Student: The target is peptidyl-tRNA hydrolase: MASSGAELQILVQYLVLRKDLSKAPFSWPAGALVAQACHAATAALHLHRDHPHTAAYLRELGRMRKVVLEAPDETTLKELAETLQQKNIDHMLWLEQPENIATCIALRPYPKEEFLLQKALSQETSSGMLS

The starting minibinder is: NEERARLRAEYYRRAEEIKDRYRAEKRAARRYYRRLGPDDAAVRRAFREEVADLMSEAIDELLDLADEYGVLYVELEDFDPSL

The predicted pose of the binder on its target:
Amino acid sequence: MASSGAELQILVQYLVLRKDLSKAPFSWPAGALVAQACHAATAALHLHRDHPHTAAYLRELGRMRKVVLEAPDETTLKELAETLQQKNIDHMLWLEQPENIATCIALRPYPKEEFLLQKALSQETSSGMLS
Amino acid sequence: NEERARLRAEYYRRAEEIKDRYRAEKRAARRYYRRLGPDDAAVRRAFREEVADLMSEAIDELLDLADEYGVLYVELEDFDPSL
Repeated sequence: MASSGAELQILVQYLVLRKDLSKAPFSWPAGALVAQACHAATAALHLHRDHPHTAAYLRELGRMRKVVLEAPDETTLKELAETLQQKNIDHMLWLEQPENIATCIALRPYPKEEFLLQKALSQETSSGMLS
Repeated sequence: NEERARLRAEYYRRAEEIKDRYRAEKRAARRYYRRLGPDDAAVRRAFREEVADLMSEAIDELLDLADEYGVLYVELEDFDPSL
């Protein structure tokens, strides 16, 4: 009855892709979009390869869970990257050349229970009630 | 084989049900907060926090479903928390 993996900690890698790249006027083919996710995910894993969660995630290649989300445009993606940086959430924002445009964010692997979306979408402001 | 194809179809059907509920809940939340005043920064912030909670709940359900069927990814559209 042994579980094929750590039962106490499920690790996931979040990816955020641009929804608009597949549509006019960009009309990027599926392969190009797949490449963006691969670039970002690979870079995030390499950049954080010494982190214990990344090491654990890669130790079980048959259990590399991904959560794929879509942002509507480049502006939303860049704003998310800024918030991730402010909140000290480890990520890679992939800038595709030669256009130098942001296409995908990948996080390093994190525990499923880390509440990353609450952190990423919340903004703390002591004076926010005045606006 | 035929059983595996049936299980794959069942997985996608159940995943779509979770996503449909998320979409409906997000629409209802957006409607509610727009009535409170979409130009108010505090209202926009409250909506963003509710969207984060709704997405987290949907992702948790999708991850549990994926694990039940041995699928190693989930997807959820529309990371746009704008009111």

Tutor: The structures and binding effects discussed here, however plausible, are computed rather than measured.

Student: Imagine a binder that differs from this baseline only by A42H+F79N. How would its affinity compare?

Tutor: Its predicted affinity is roughly unchanged. Binder position 42, in helix 2, makes no lasting contact either way. In the binder's loop, N79 keeps target L69 and a hydrogen bond to the E70 backbone, but gives up the phenyl ring's packing against L80 and L121. A new salt bridge from binder R44 to target E124 may help compensate.

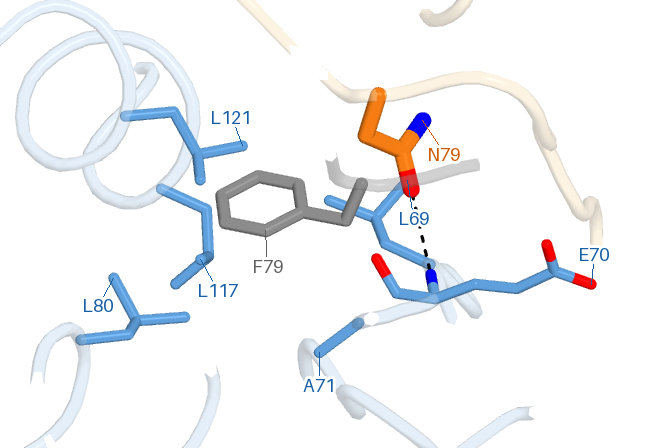
F79N near target L69, E70, L80 and L121, with the old side chain gray, the new one orange and target residues blue. Only one of the repeated predictions is pictured each time, with dashes for its possible hydrogen bonds; some don't hold up in repeat predictions, and the text doesn't count them.

Student: Would swapping the baseline for the L63Q variant improve our hit?

Tutor: No, it is a predicted setback. Binder L63, in helix 2, rests against target V12, V67 and K112. The variant cannot be placed reliably, so its contacts are unknown, but a polar amide probably suits those valines poorly.

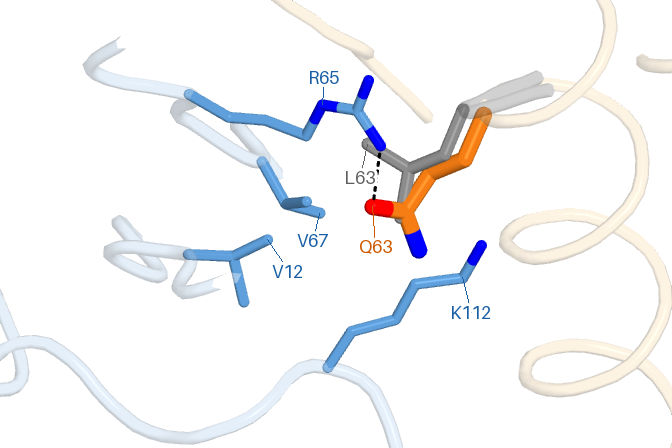
L63Q beside target V12, V67 and K112.

Student: How does the L76M variant stack up against the baseline?

Tutor: Roughly level in predicted binding. This binder loop position keeps its backbone hydrogen bond with target V68, and methionine also reaches L69. The binder shifts, though, and its M55 loses that same target leucine, so gains and losses may cancel.

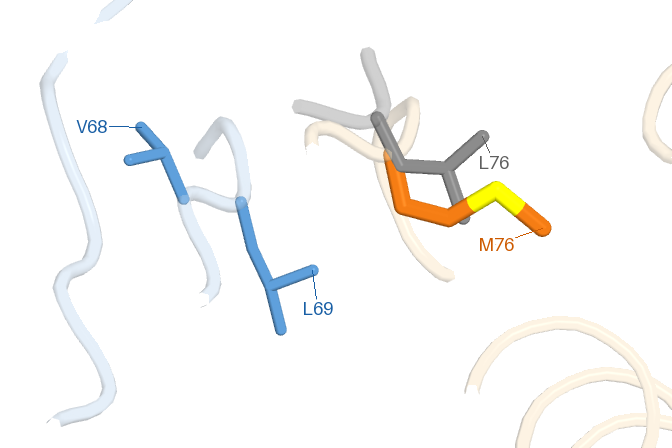
L76M beside target V68 and L69.

Student: Suppose the only changes are S56E+L76F. How would affinity compare?

Tutor: It is computed to be comparable. In helix 2, E56 trades serine's hydrogen bond to target Q118 for packing against F115 and Q118. Binder F76 keeps its backbone bond and adds target L69. Again the binder shifts and sheds other contacts, which suggests an even exchange.

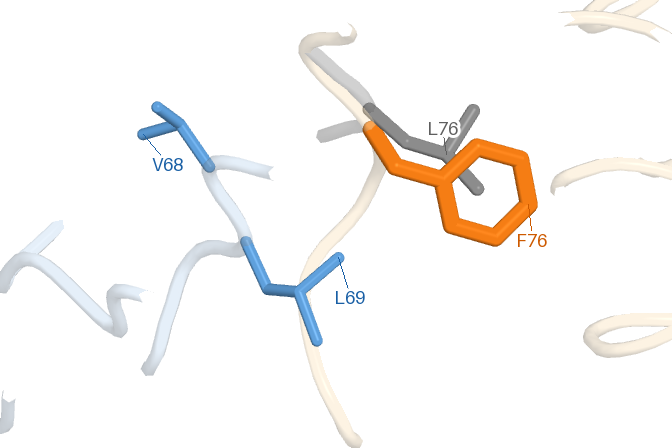
L76F beside target V68 and L69.

Student: Would moving to D53E+L72T be an improvement?

Tutor: No, the prediction is a setback. Binder D53, in helix 2, hydrogen-bonds to target Q118, while loop residue L72 touches target R63 and pairs with the K66 backbone. With no dependable structure for the variant, I cannot say whether the longer acid or the smaller, more polar threonine is responsible.

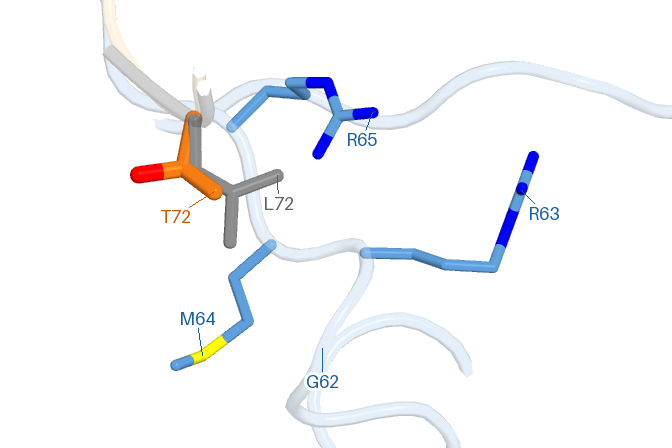
L72T near target R63, M64 and R65.

Student: Where does S56A+E77V stand against the baseline?

Tutor: Far ahead in predicted binding, and it becomes the baseline. In the binder's loop, E77 only grazes target E70, whereas V77 forms backbone hydrogen bonds with target V68 and E70 and packs against L69. Valine favors an extended backbone and removes a negative charge near a glutamate, which plausibly helps the loop pair with this target strand. Binder A56 loses serine's hydrogen bond to target Q118. The changes arrive together, so neither earns sole credit.

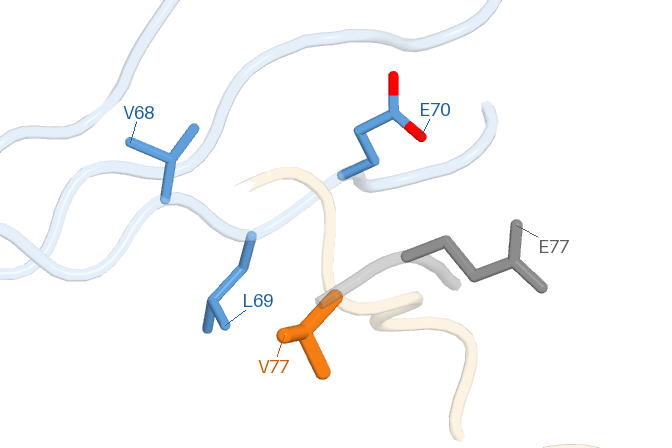
E77V alongside target V68, L69 and E70.

Student: Picture that new baseline with E75F+V77I. What happens to affinity?

Tutor: It is predicted to be lower. Binder E75 only brushes target V68, while F75 lies against both V68 and E70. However, binder I77 loses valine's backbone bonds and most of its contact with target L69. The added ring apparently cannot make up for poorer strand pairing.

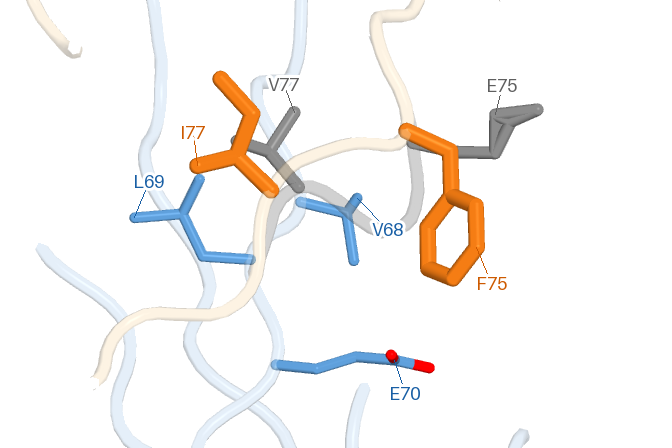
E75F+V77I alongside target V68, L69 and E70.

Student: Would the D80I variant improve our hit?

Tutor: No, it is a large predicted setback. Binder loop residue D80 sits against target P72, while isoleucine meets target T76 instead. Binder F79 loses its backbone bond with target E70, and binder V74 its packing against target V67. The hydrophobic replacement may pull the loop out of alignment.

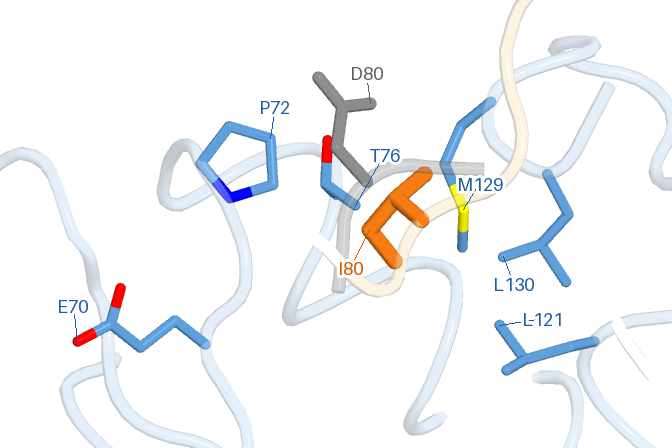
D80I near target E70, P72 and T76.

Student: How does D60N+V74I compare on binding?

Tutor: Far behind the baseline, as modelled. Binder D60, in helix 2, forms a salt bridge with target K112, whereas neutral N60 merely skims F115. Binder I74 retains valine's backbone bonds with target K66 and V68 and its packing against V67. The lost charge is the likelier cause, though it is not isolated.

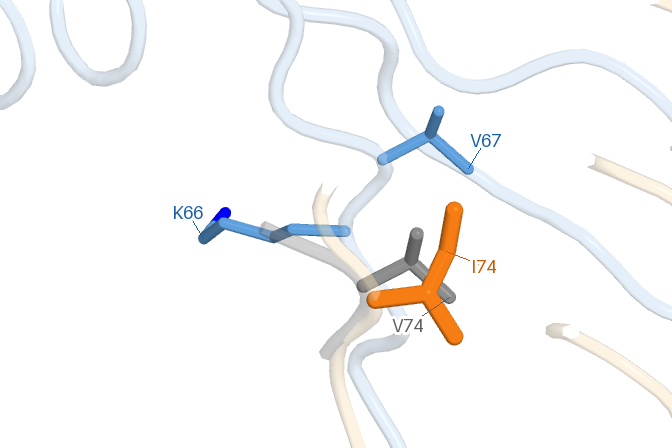
V74I beside target K66 and V67.

Student: Imagine a version differing only by R45H+M55G. How would its affinity compare?

Tutor: Much lower affinity is expected. In the baseline's helix 2, R45 contacts target Q123 and M55 contacts target L117. The variant has no trustworthy placement. Glycine removes a hydrophobic side chain and tends to destabilize helices, but the histidine could contribute too.

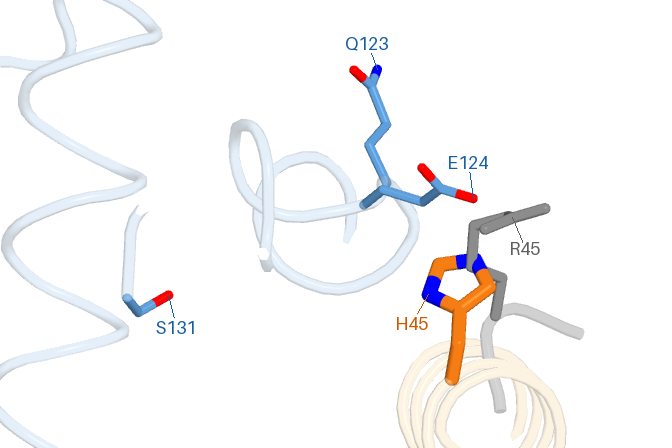
R45H near target Q123, E124 and S131.

Student: Would swapping in L63I help?

Tutor: No, it is a computed setback. Isoleucine still touches target V67 and K112 but loses V12. Both side chains are hydrophobic and equal in size, so this site seems to prefer leucine's shape.

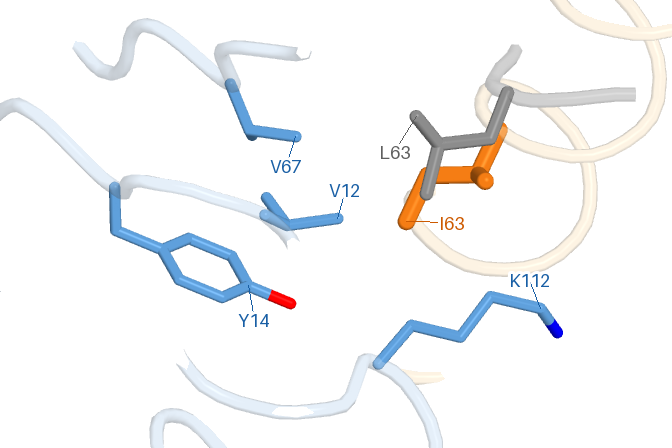
L63I among target V12, Y14, V67 and K112.

Student: How does E75G stack up?

Tutor: Ahead in predicted binding, so it is carried into the baseline. Position 75 hardly touches target V68 before or after. Elsewhere, binder M55, A56 and I59 gain packing against target L69, Q118 and Y14 respectively, while binder L76 loses its backbone bond with target V68. Glycine's flexibility, or the removal of a charge, may let the binder settle differently.

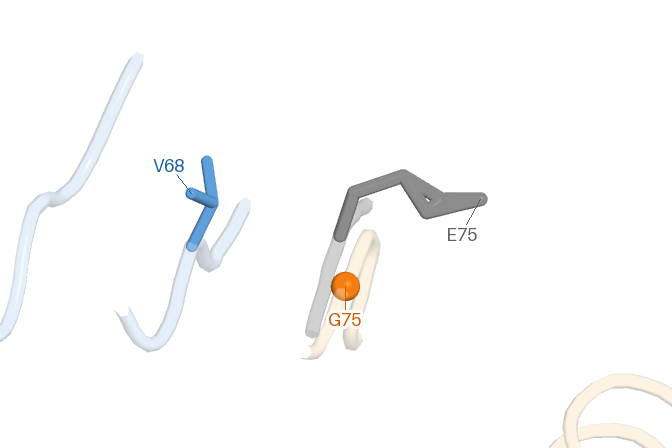
E75G beside target V68.

Student: Suppose we add D64Q+F79H to that baseline. Where does affinity go?

Tutor: Much lower, by prediction. In helix 2, Q64 loses aspartate's salt bridge with target K112. Binder H79 keeps the backbone bond with target E70 and contact with L121, but loses L69, T76 and L80. Either loss could matter, although the level result with A42H+F79N cautions against blaming the ring alone.

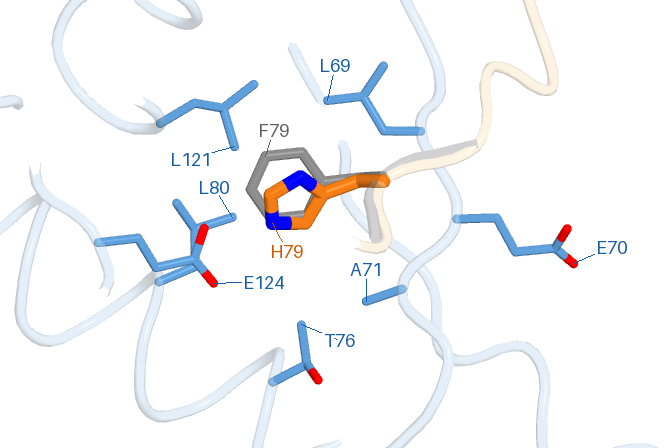
F79H among target L69, E70, T76, L80 and L121.

Student: Would L63N+L76Y give us a better hit?

Tutor: No, it is modelled as a setback. Binder N63 gains hydrogen bonds to target R65 and still touches K112, but leaves V12 and V67. Binder Y76 contacts target V68 and E70 just as leucine does. The new polar bonds probably fail to replace the hydrophobic packing.

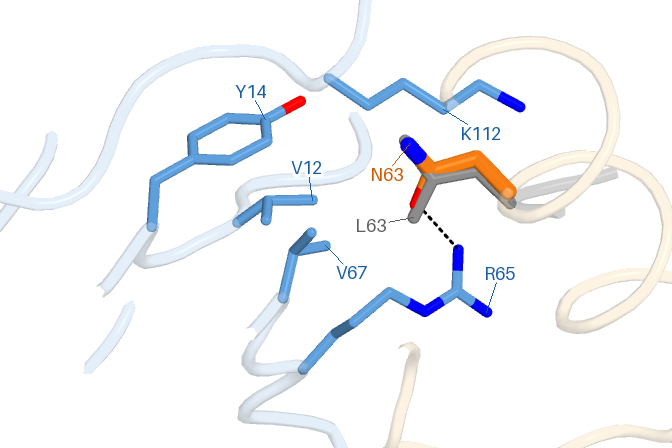
L63N near target V12, R65, V67 and K112.

Student: How does V77R measure up to the baseline?

Tutor: Far behind in predicted binding. Binder V77 pairs with the target strand and rests against its L69. No reliable arrangement emerges with arginine, whose long, charged side chain presumably fits that hydrophobic spot poorly.

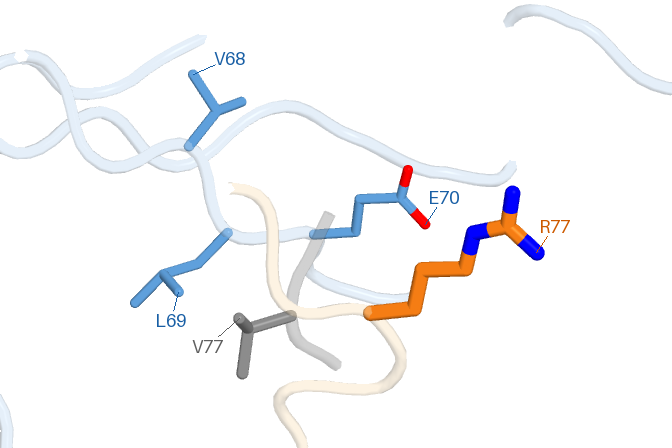
V77R alongside target V68, L69 and E70.

Student: Imagine the baseline with just L63P+F79K. How would affinity compare?

Tutor: It is predicted to be much lower. Binder L63 normally covers target V12 and V67, and binder F79 nestles among target L69, T76, L80 and L121. The variant's placement is uncertain. Proline may disrupt helix 2, and lysine would bring charge to a largely nonpolar patch.

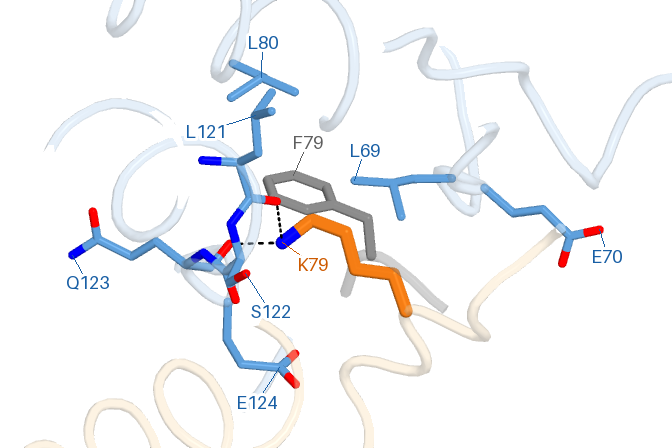
F79K near target L69, E70, L80 and L121.

Student: Would switching to E49R+V77I improve things?

Tutor: No, it is a lateral move in the predictions. In helix 2, R49 loses glutamate's hydrogen bonds to target Q123 and only grazes S122. Binder I77 keeps the strand bonds and packing against target L69 this time, so tolerance for isoleucine may depend on the surrounding sequence.

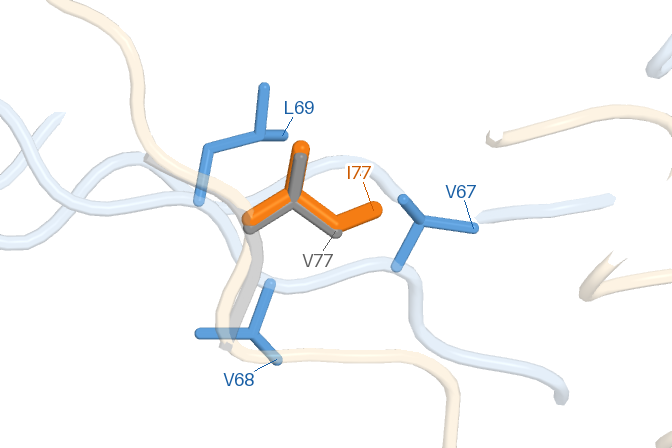
V77I alongside target V67, V68 and L69.

Student: How does E49S stack up?

Tutor: Roughly level in computed binding. Serine gives up the hydrogen bonds to target Q123 and finds no stable replacement. Both substitutions at binder position 49 suggest those bonds contribute little.

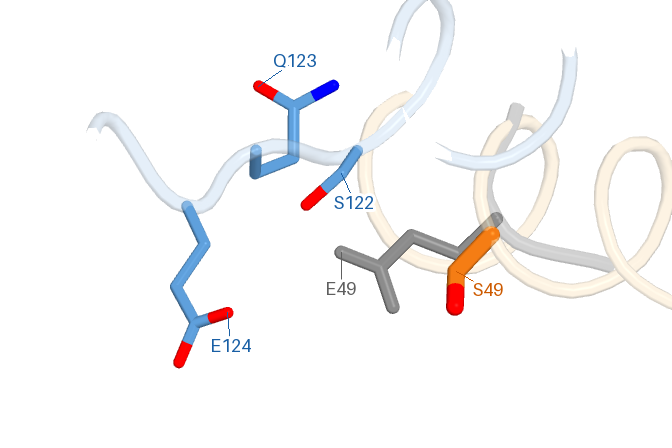
E49S near target S122, Q123 and E124.

Student: Which design comes out best overall?

Tutor: The one carrying S56A+E75G+E77V, predicted to bind far better than the start: NEERARLRAEYYRRAEEIKDRYRAEKRAARRYYRRLGPDDAAVRRAFREEVADLMAEAIDELLDLADEYGVLYVGLVDFDPSL

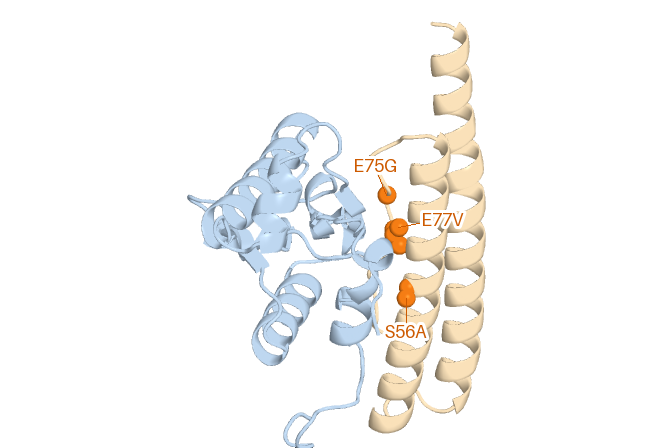
The whole final complex, with the target pale blue, the binder pale orange and side chains that differ from the start as orange spheres.

Student: So what does this target want from a binder?

Tutor: The predictions favor an extended binder loop whose backbone pairs, through V74, V77 and F79, with the target strand from K66 to E70. They favor a branched hydrophobic residue at binder position 77, glycine over glutamate at 75, and aspartate over isoleucine at 80. Binder F79 fills a nonpolar patch, though the evidence that it is essential is mixed.

In helix 2, they favor leucine at 63 against target V12 and V67. Paired changes also suggest keeping acids at binder positions 60 and 64 for target K112, and a hydrophobic side chain at 55. Binder positions 49 and 76 look more forgiving. The things to avoid are polar or differently branched residues at 63, arginine at 77, and probably glycine or proline within the helix or loss of either salt bridge to target K112.